# Mutational analysis of a minibinder against NrdH-redoxin

The target was bacterial NrdH-redoxin: MATAKKKQPRVIIFTTPTCTYCRAAKRYLRQRGIRFKDVDVSRDPAAARDMVRRSGQSGVPVLDIGGKIVVGFNREKIDRLLGLK

The starting design was a 92-residue minibinder: SKKALEKARKDYKFMLKVNKEIYESIPNPSKELVKEYKEVEKLAKEREKKAIPPENAENAGDATEAYREEAKKASPKEKEEVLKDLLEFSAQ

All structures and outcomes described here were computed by structure prediction, and none was measured in an experiment.

## The binder's third and fourth helices and the loop preceding them

The first candidate combined Y67→N in binder helix 3 with E88→F in helix 4. Neither original residue had an assignable contact, because the starting design could not be placed reliably on the target. Introducing the pair lowered the predicted affinity. The variant's placement was also uncertain, so the loss had no structural explanation, and the starting design remained the incumbent.

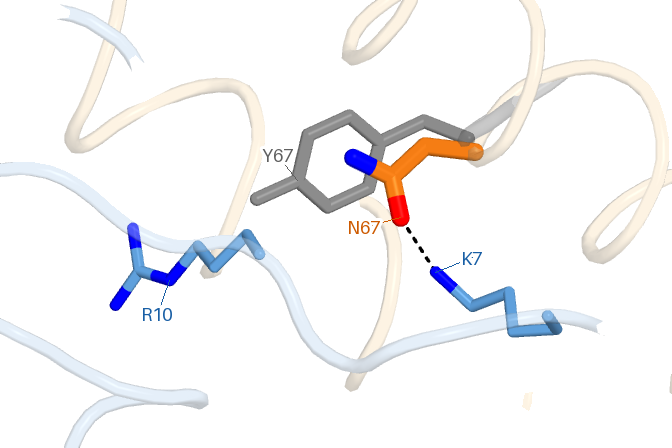
The Y67→N mutation near target K7 and R10, with the old side chain in gray, the new one in orange and target residues in blue. Here and below, any dashes link polar atoms that lie close in one sampled model; the text counts only contacts that most of the models share.

The next candidate paired E58→F, in the loop before helix 3, with D85→G in helix 4, replacing acidic residues with no known partners. Predicted binding trailed that of the incumbent, and no dependable pose emerged. Glycine tends to destabilize helices, but its effect could not be separated from that of the phenylalanine.

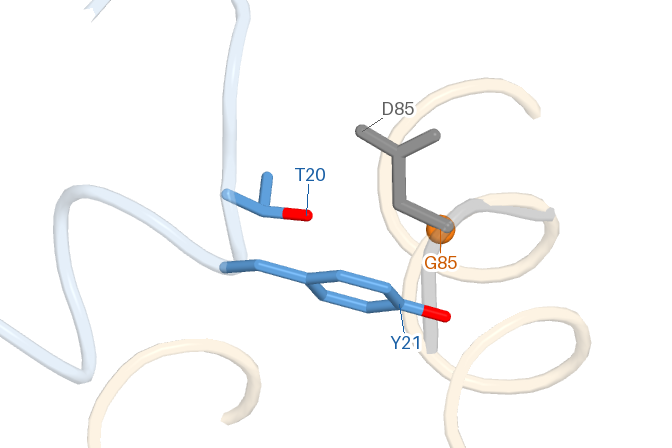
The D85→G mutation, shown with target T20 and Y21.

V82→P and E88→D both altered helix 4, where contacts were still undefined. The variant behaved as a compromised binder in the prediction and again lacked a credible pose. Proline interrupts helical hydrogen bonding and aspartate favors helices less than glutamate does, so either could have unsettled this segment.

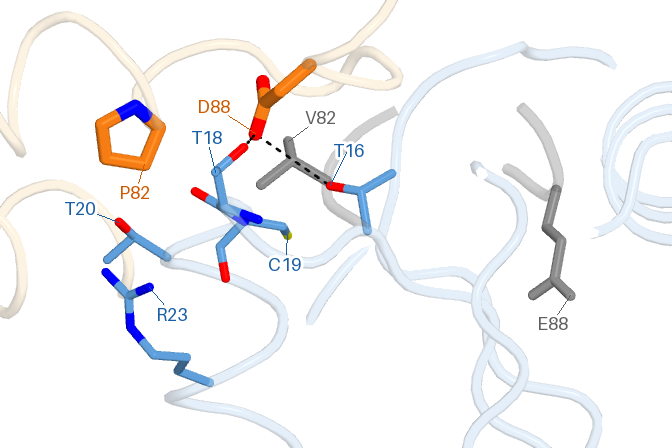
The E88→D and V82→P mutations, shown with target T18, C19, T20 and R23.

N59→D placed a negative charge on a loop residue that likewise had no established partner. The mutation reduced the computed affinity. With neither complex reliably modelled, contacts could not account for the difference, and the starting design was retained.

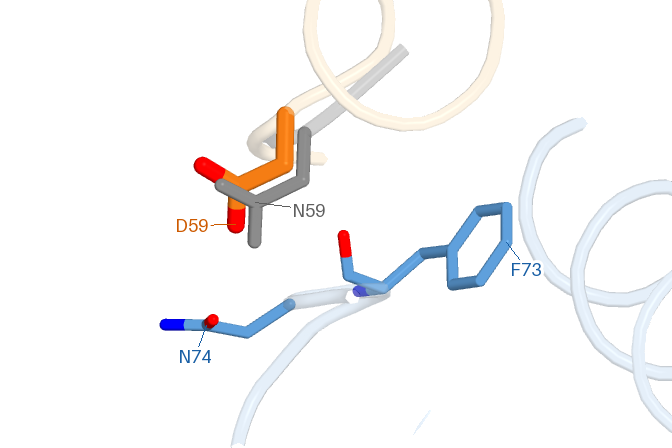
The N59→D mutation, shown with target F73 and N74.

A57→H exchanged a small residue in the same loop, also without defined contacts, for an aromatic, polar one. Predicted binding surpassed that of the incumbent. The complex now adopted a credible pose, in which H57 lay against target Y21 and hydrogen-bonded to it through the binder backbone. The imidazole probably offered the tyrosine ring more surface than a methyl group could. This variant became the incumbent.

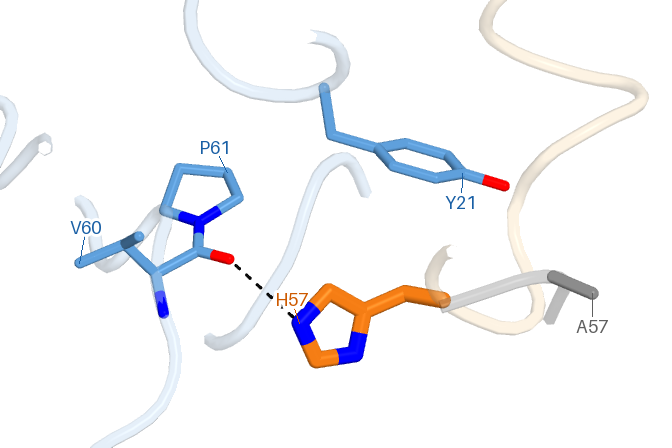
The A57→H mutation, shown with target Y21, V60 and P61.

## Contacts with target Y21, R27 and R75

E70→Q and V82→K were tested together. In helix 3, E70 had rested against target R27 and Q31 and formed a salt bridge with R27, while V82 only grazed that arginine. The variant was modelled as a severely compromised binder, with no reliable pose. Removing an acid and adding a base near R27 would both be expected to be unfavorable, although their shares of the loss were unresolved.

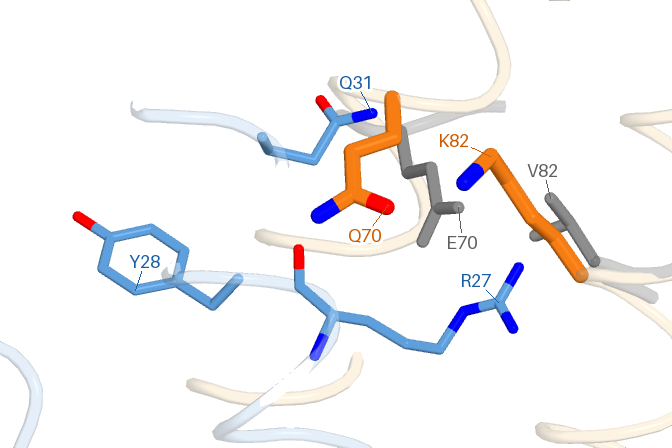
The E70→Q and V82→K mutations, shown with target R27, Y28 and Q31.

E69→S removed a helix 3 carboxylate that had formed a salt bridge with target R75. The substitution lowered the predicted affinity, and the binder's placement became uncertain. Serine is short and neutral, so the loss of the charge pair was a plausible cause.

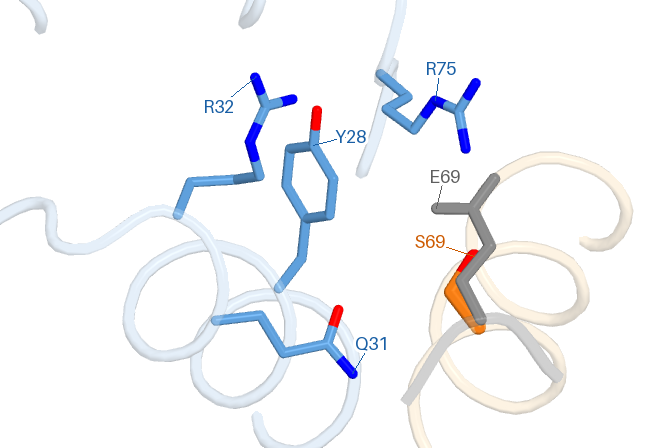
The E69→S mutation, shown with target Y28, Q31, R32 and R75.

H57→I replaced the loop histidine that lay against target Y21 and made a backbone hydrogen bond to it. Computed binding fell behind that of the incumbent, and the pose was no longer well defined. As neither alanine nor isoleucine had supported a pose, hydrophobicity alone seemed insufficient here; the flat, polar ring may have suited the loop or the tyrosine better.

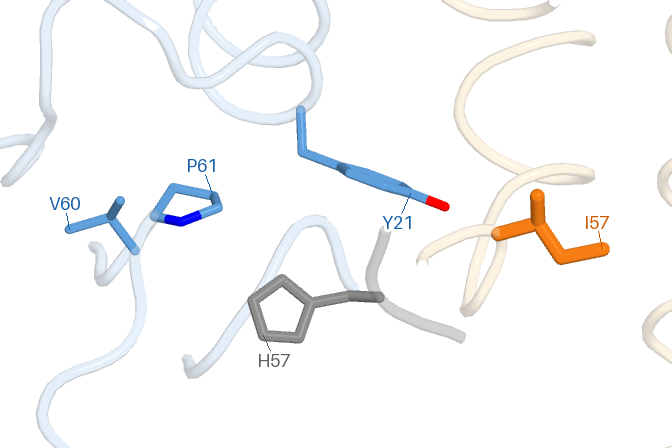
The H57→I mutation, shown with target Y21, V60 and P61.

Y67→W enlarged a helix 3 aromatic residue that had been seated against target A24 and R27. The variant behaved as a much poorer binder in the model and could not be docked with confidence. The indole may have fitted this helical surface less well than the smaller phenol, which also carries a hydroxyl. The A57→H design remained the incumbent.

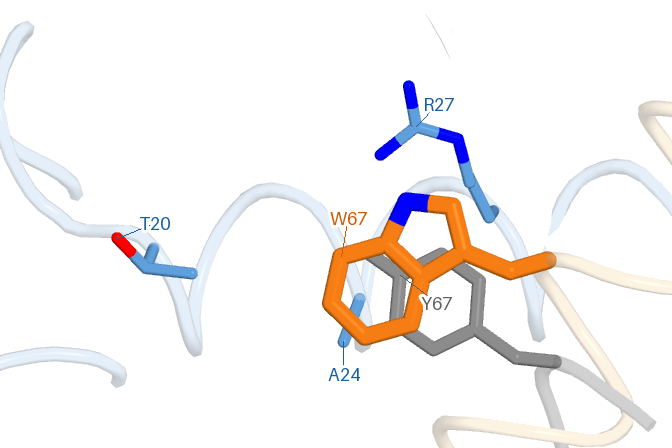
The Y67→W mutation, shown with target T20, A24 and R27.

## Helix 3 and the target's aromatic surface

A60→S and A66→V changed alanines in helix 3. A60 had made only marginal contact with target Y21, whereas A66 sat against target Y28 and F73. Introducing both greatly raised the predicted affinity.

S60 now pressed against Y21, and V66 kept the aromatic contacts, reached target R27 and formed a backbone hydrogen bond to target Q31. Elsewhere, packing was lost between binder N59 and F73, binder A63 and Y21, and binder E70 and R27. Valine plausibly filled the space beside the aromatic rings better than alanine, but neither mutation was tested alone, so the gain belonged to the pair. Both were carried forward in the new incumbent.

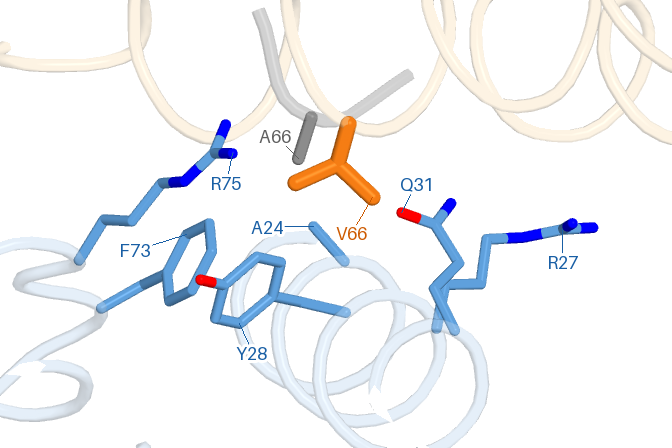
The A66→V mutation, shown with target R27, Y28, Q31 and F73.

## Helix 4 and the loops near target T20 and Y21

N56→V was combined with E88→H. Loop residue N56 had only brushed target Y21, while E88 had formed a salt bridge with target R23. Predicted binding trailed far behind that of the incumbent, and no trustworthy pose remained. A largely neutral histidine could not replace the carboxylate's attraction to arginine, though a β-branched valine might also have disturbed the loop.

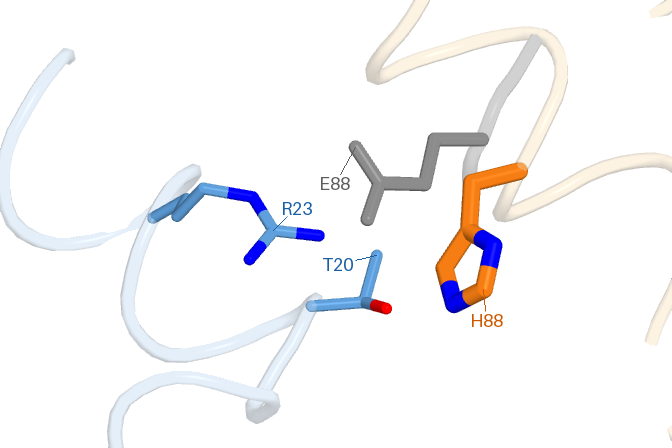
The E88→H mutation, shown with target T20 and R23.

Q92→H altered the binder's C-terminal residue, which had lain against target T20. The variant was predicted to be a weaker binder. H92 still contacted T20, but binder S60 lost its packing against target Y21. This suggested a small shift across the interface, although the local contacts did not explain the preference for glutamine.

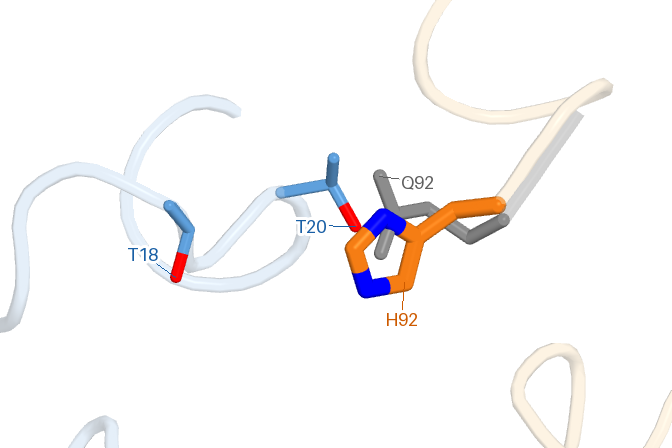
The Q92→H mutation, shown with target T18 and T20.

D85→L replaced a helix 4 aspartate that had both packed against target R27 and formed a salt bridge with it. The mutation sharply lowered the predicted affinity and left the binder without a reliable placement. Leucine can pack against an arginine's aliphatic stem but cannot pair with its charge, so the carboxylate was probably what mattered.

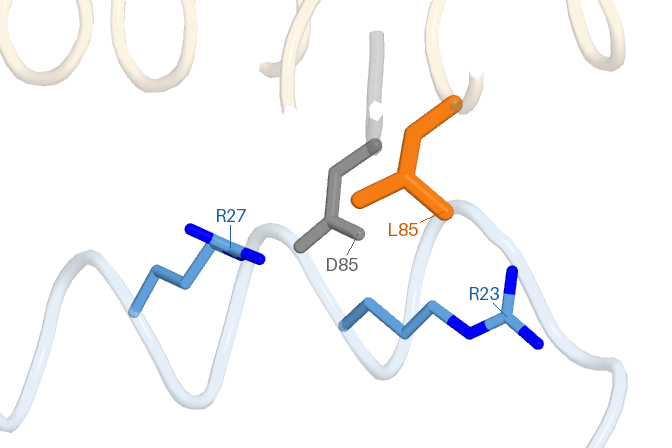
The D85→L mutation, shown with target R23 and R27.

N56→D made an almost isosteric change to the loop residue that skimmed target Y21. Modelled binding was weaker than that of the incumbent. D56 made no persistent contact with the target, although binder H57 gained a backbone hydrogen bond to Y21. A new charge close to binder E58 may have rearranged the loop. The design carrying H57, S60 and V66 was retained.

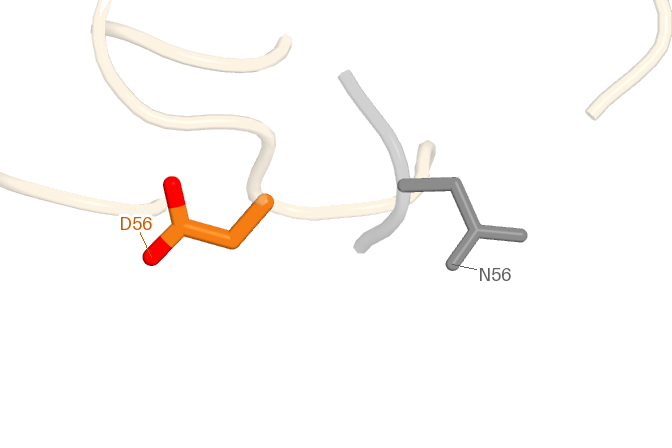
The N56→D mutation, with no target residue close enough to be drawn.

## The surface formed by target Y21, A24 and F73

A63→V enlarged a helix 3 residue that had contacted target F73. The variant behaved as an improved binder in the prediction.

V63 spanned target Y21, A24 and F73, and its added methyl groups probably filled a hydrophobic space that alanine had left open. Binder N59 gained a hydrogen bond to the F73 backbone, E70 regained its packing against target R27, and D85 added a salt bridge to target R23, while S60 ceased to pack against Y21. The helices thus appeared to have settled differently around the valine. This variant became the incumbent.

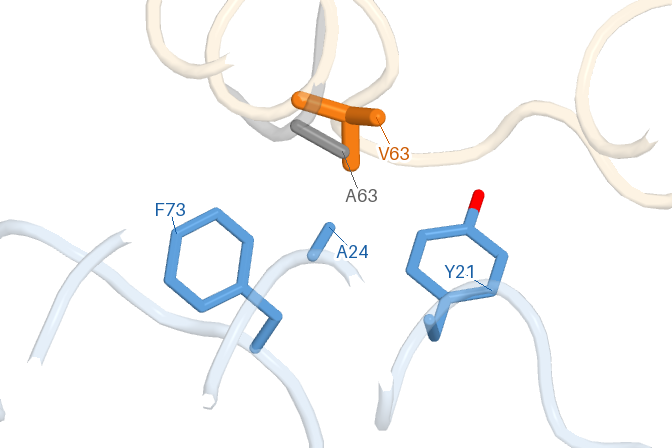
The A63→V mutation, shown with target Y21, A24 and F73.

E58→Y and F89→Y introduced tyrosines into the loop and helix 4. E58 had made a backbone hydrogen bond to target Y21, and F89 had rested on target T20 and Y21. Together the mutations greatly reduced the computed affinity. Both new residues preserved these interactions, so the contacts did not explain the loss. A poorly accommodated hydroxyl at 89, or added bulk and lost charge at 58, remained possible causes.

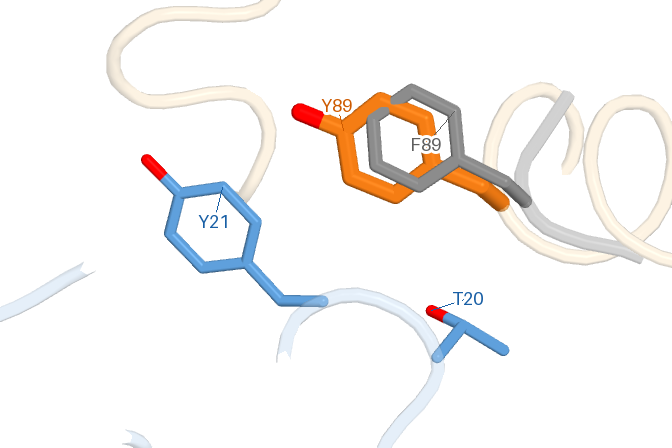
The F89→Y mutation, shown with target T20 and Y21.

Y67→W was then tested in the incumbent carrying S60, V63 and V66, where Y67 still lay against target A24 and R27. Predicted binding fell far short of the incumbent's. This time the pose held and W67 touched the same residues. A large penalty in both backgrounds suggested that tyrosine's size or hydroxyl mattered, even when tryptophan could reach the same partners.

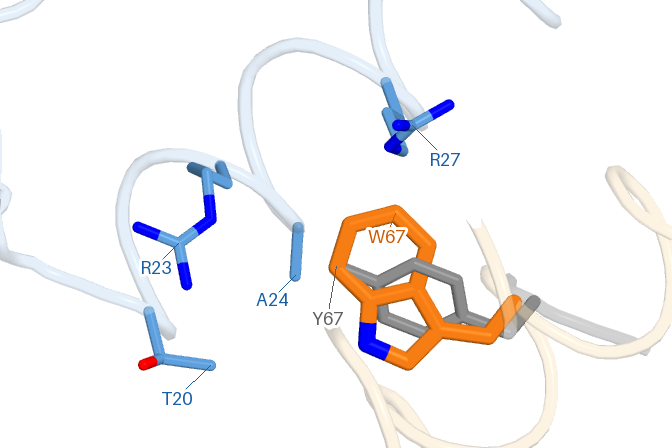
The Y67→W mutation, shown with target T20, R23, A24 and R27.

H57→S was paired with the reversion V63→A. By this stage H57 made only slight contact with target Y21, while V63 bridged target Y21, A24 and F73. The variant was predicted to be a greatly compromised binder. S57 remained at the edge of Y21, and A63 kept Y21 and F73 but no longer reached A24; binder S60 gained a backbone hydrogen bond to Y21. The loss agreed with the earlier benefit of valine at 63, although removing the histidine may also have contributed.

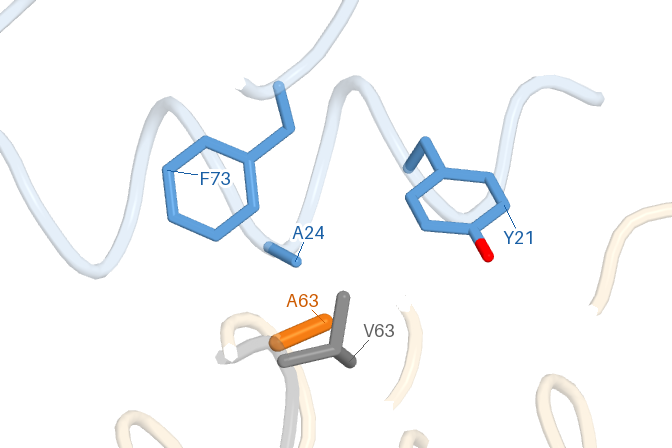
The V63→A mutation, shown with target Y21, A24 and F73.

## The resulting interface and the target's preferences

The best design carried A57→H, A60→S, A63→V and A66→V. It had a confidently modelled interface and was predicted to bind far better than the starting design.

Its sequence was: SKKALEKARKDYKFMLKVNKEIYESIPNPSKELVKEYKEVEKLAKEREKKAIPPENHENSGDVTEVYREEAKKASPKEKEEVLKDLLEFSAQ

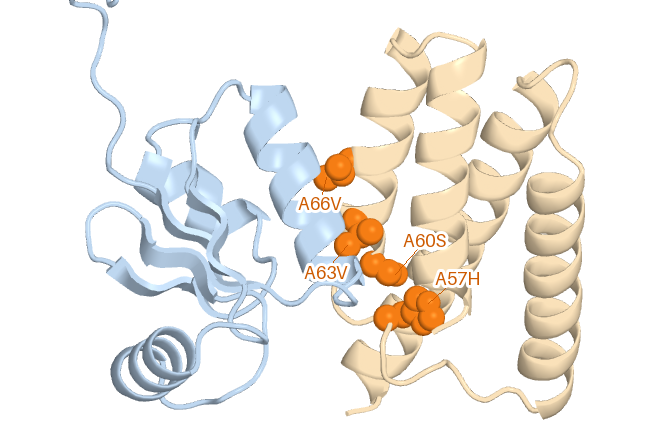
The final complex, with the target in pale blue, the binder in pale orange and side chains that differ from the start as orange spheres.

The predictions favored compact hydrophobic side chains on helix 3 against target Y21, A24, Y28 and F73. Valine was preferred to alanine at binder position 63, and V66 was beneficial in combination with S60. Binder Y67 covered target A24 and R27, F89 covered target T20 and Y21, and D62 lay against target F73 and R75.

Around this core, the models favored acidic residues facing the target's arginines. Binder E70 paired with R27, E88 with R23, and D85 with both. The evidence was most direct for D85, since the others were changed only alongside further mutations. E69 was also worth retaining, although its salt bridge to R75 was seen only in an earlier incumbent.

At the margins, the predictions favored polar residues. Binder N56 and E58 made backbone hydrogen bonds to target Y21, while N59 bonded to the backbone of target F73 and Q92 to target T20. Histidine was preferred at 57 even though its direct contact faded.

The changes to avoid, according to these predictions, were removal of the arginine-facing acids, tryptophan at 67, alanine at 63, isoleucine at 57, aspartate at 56, histidine at 92, and the combination of tyrosines at 58 and 89.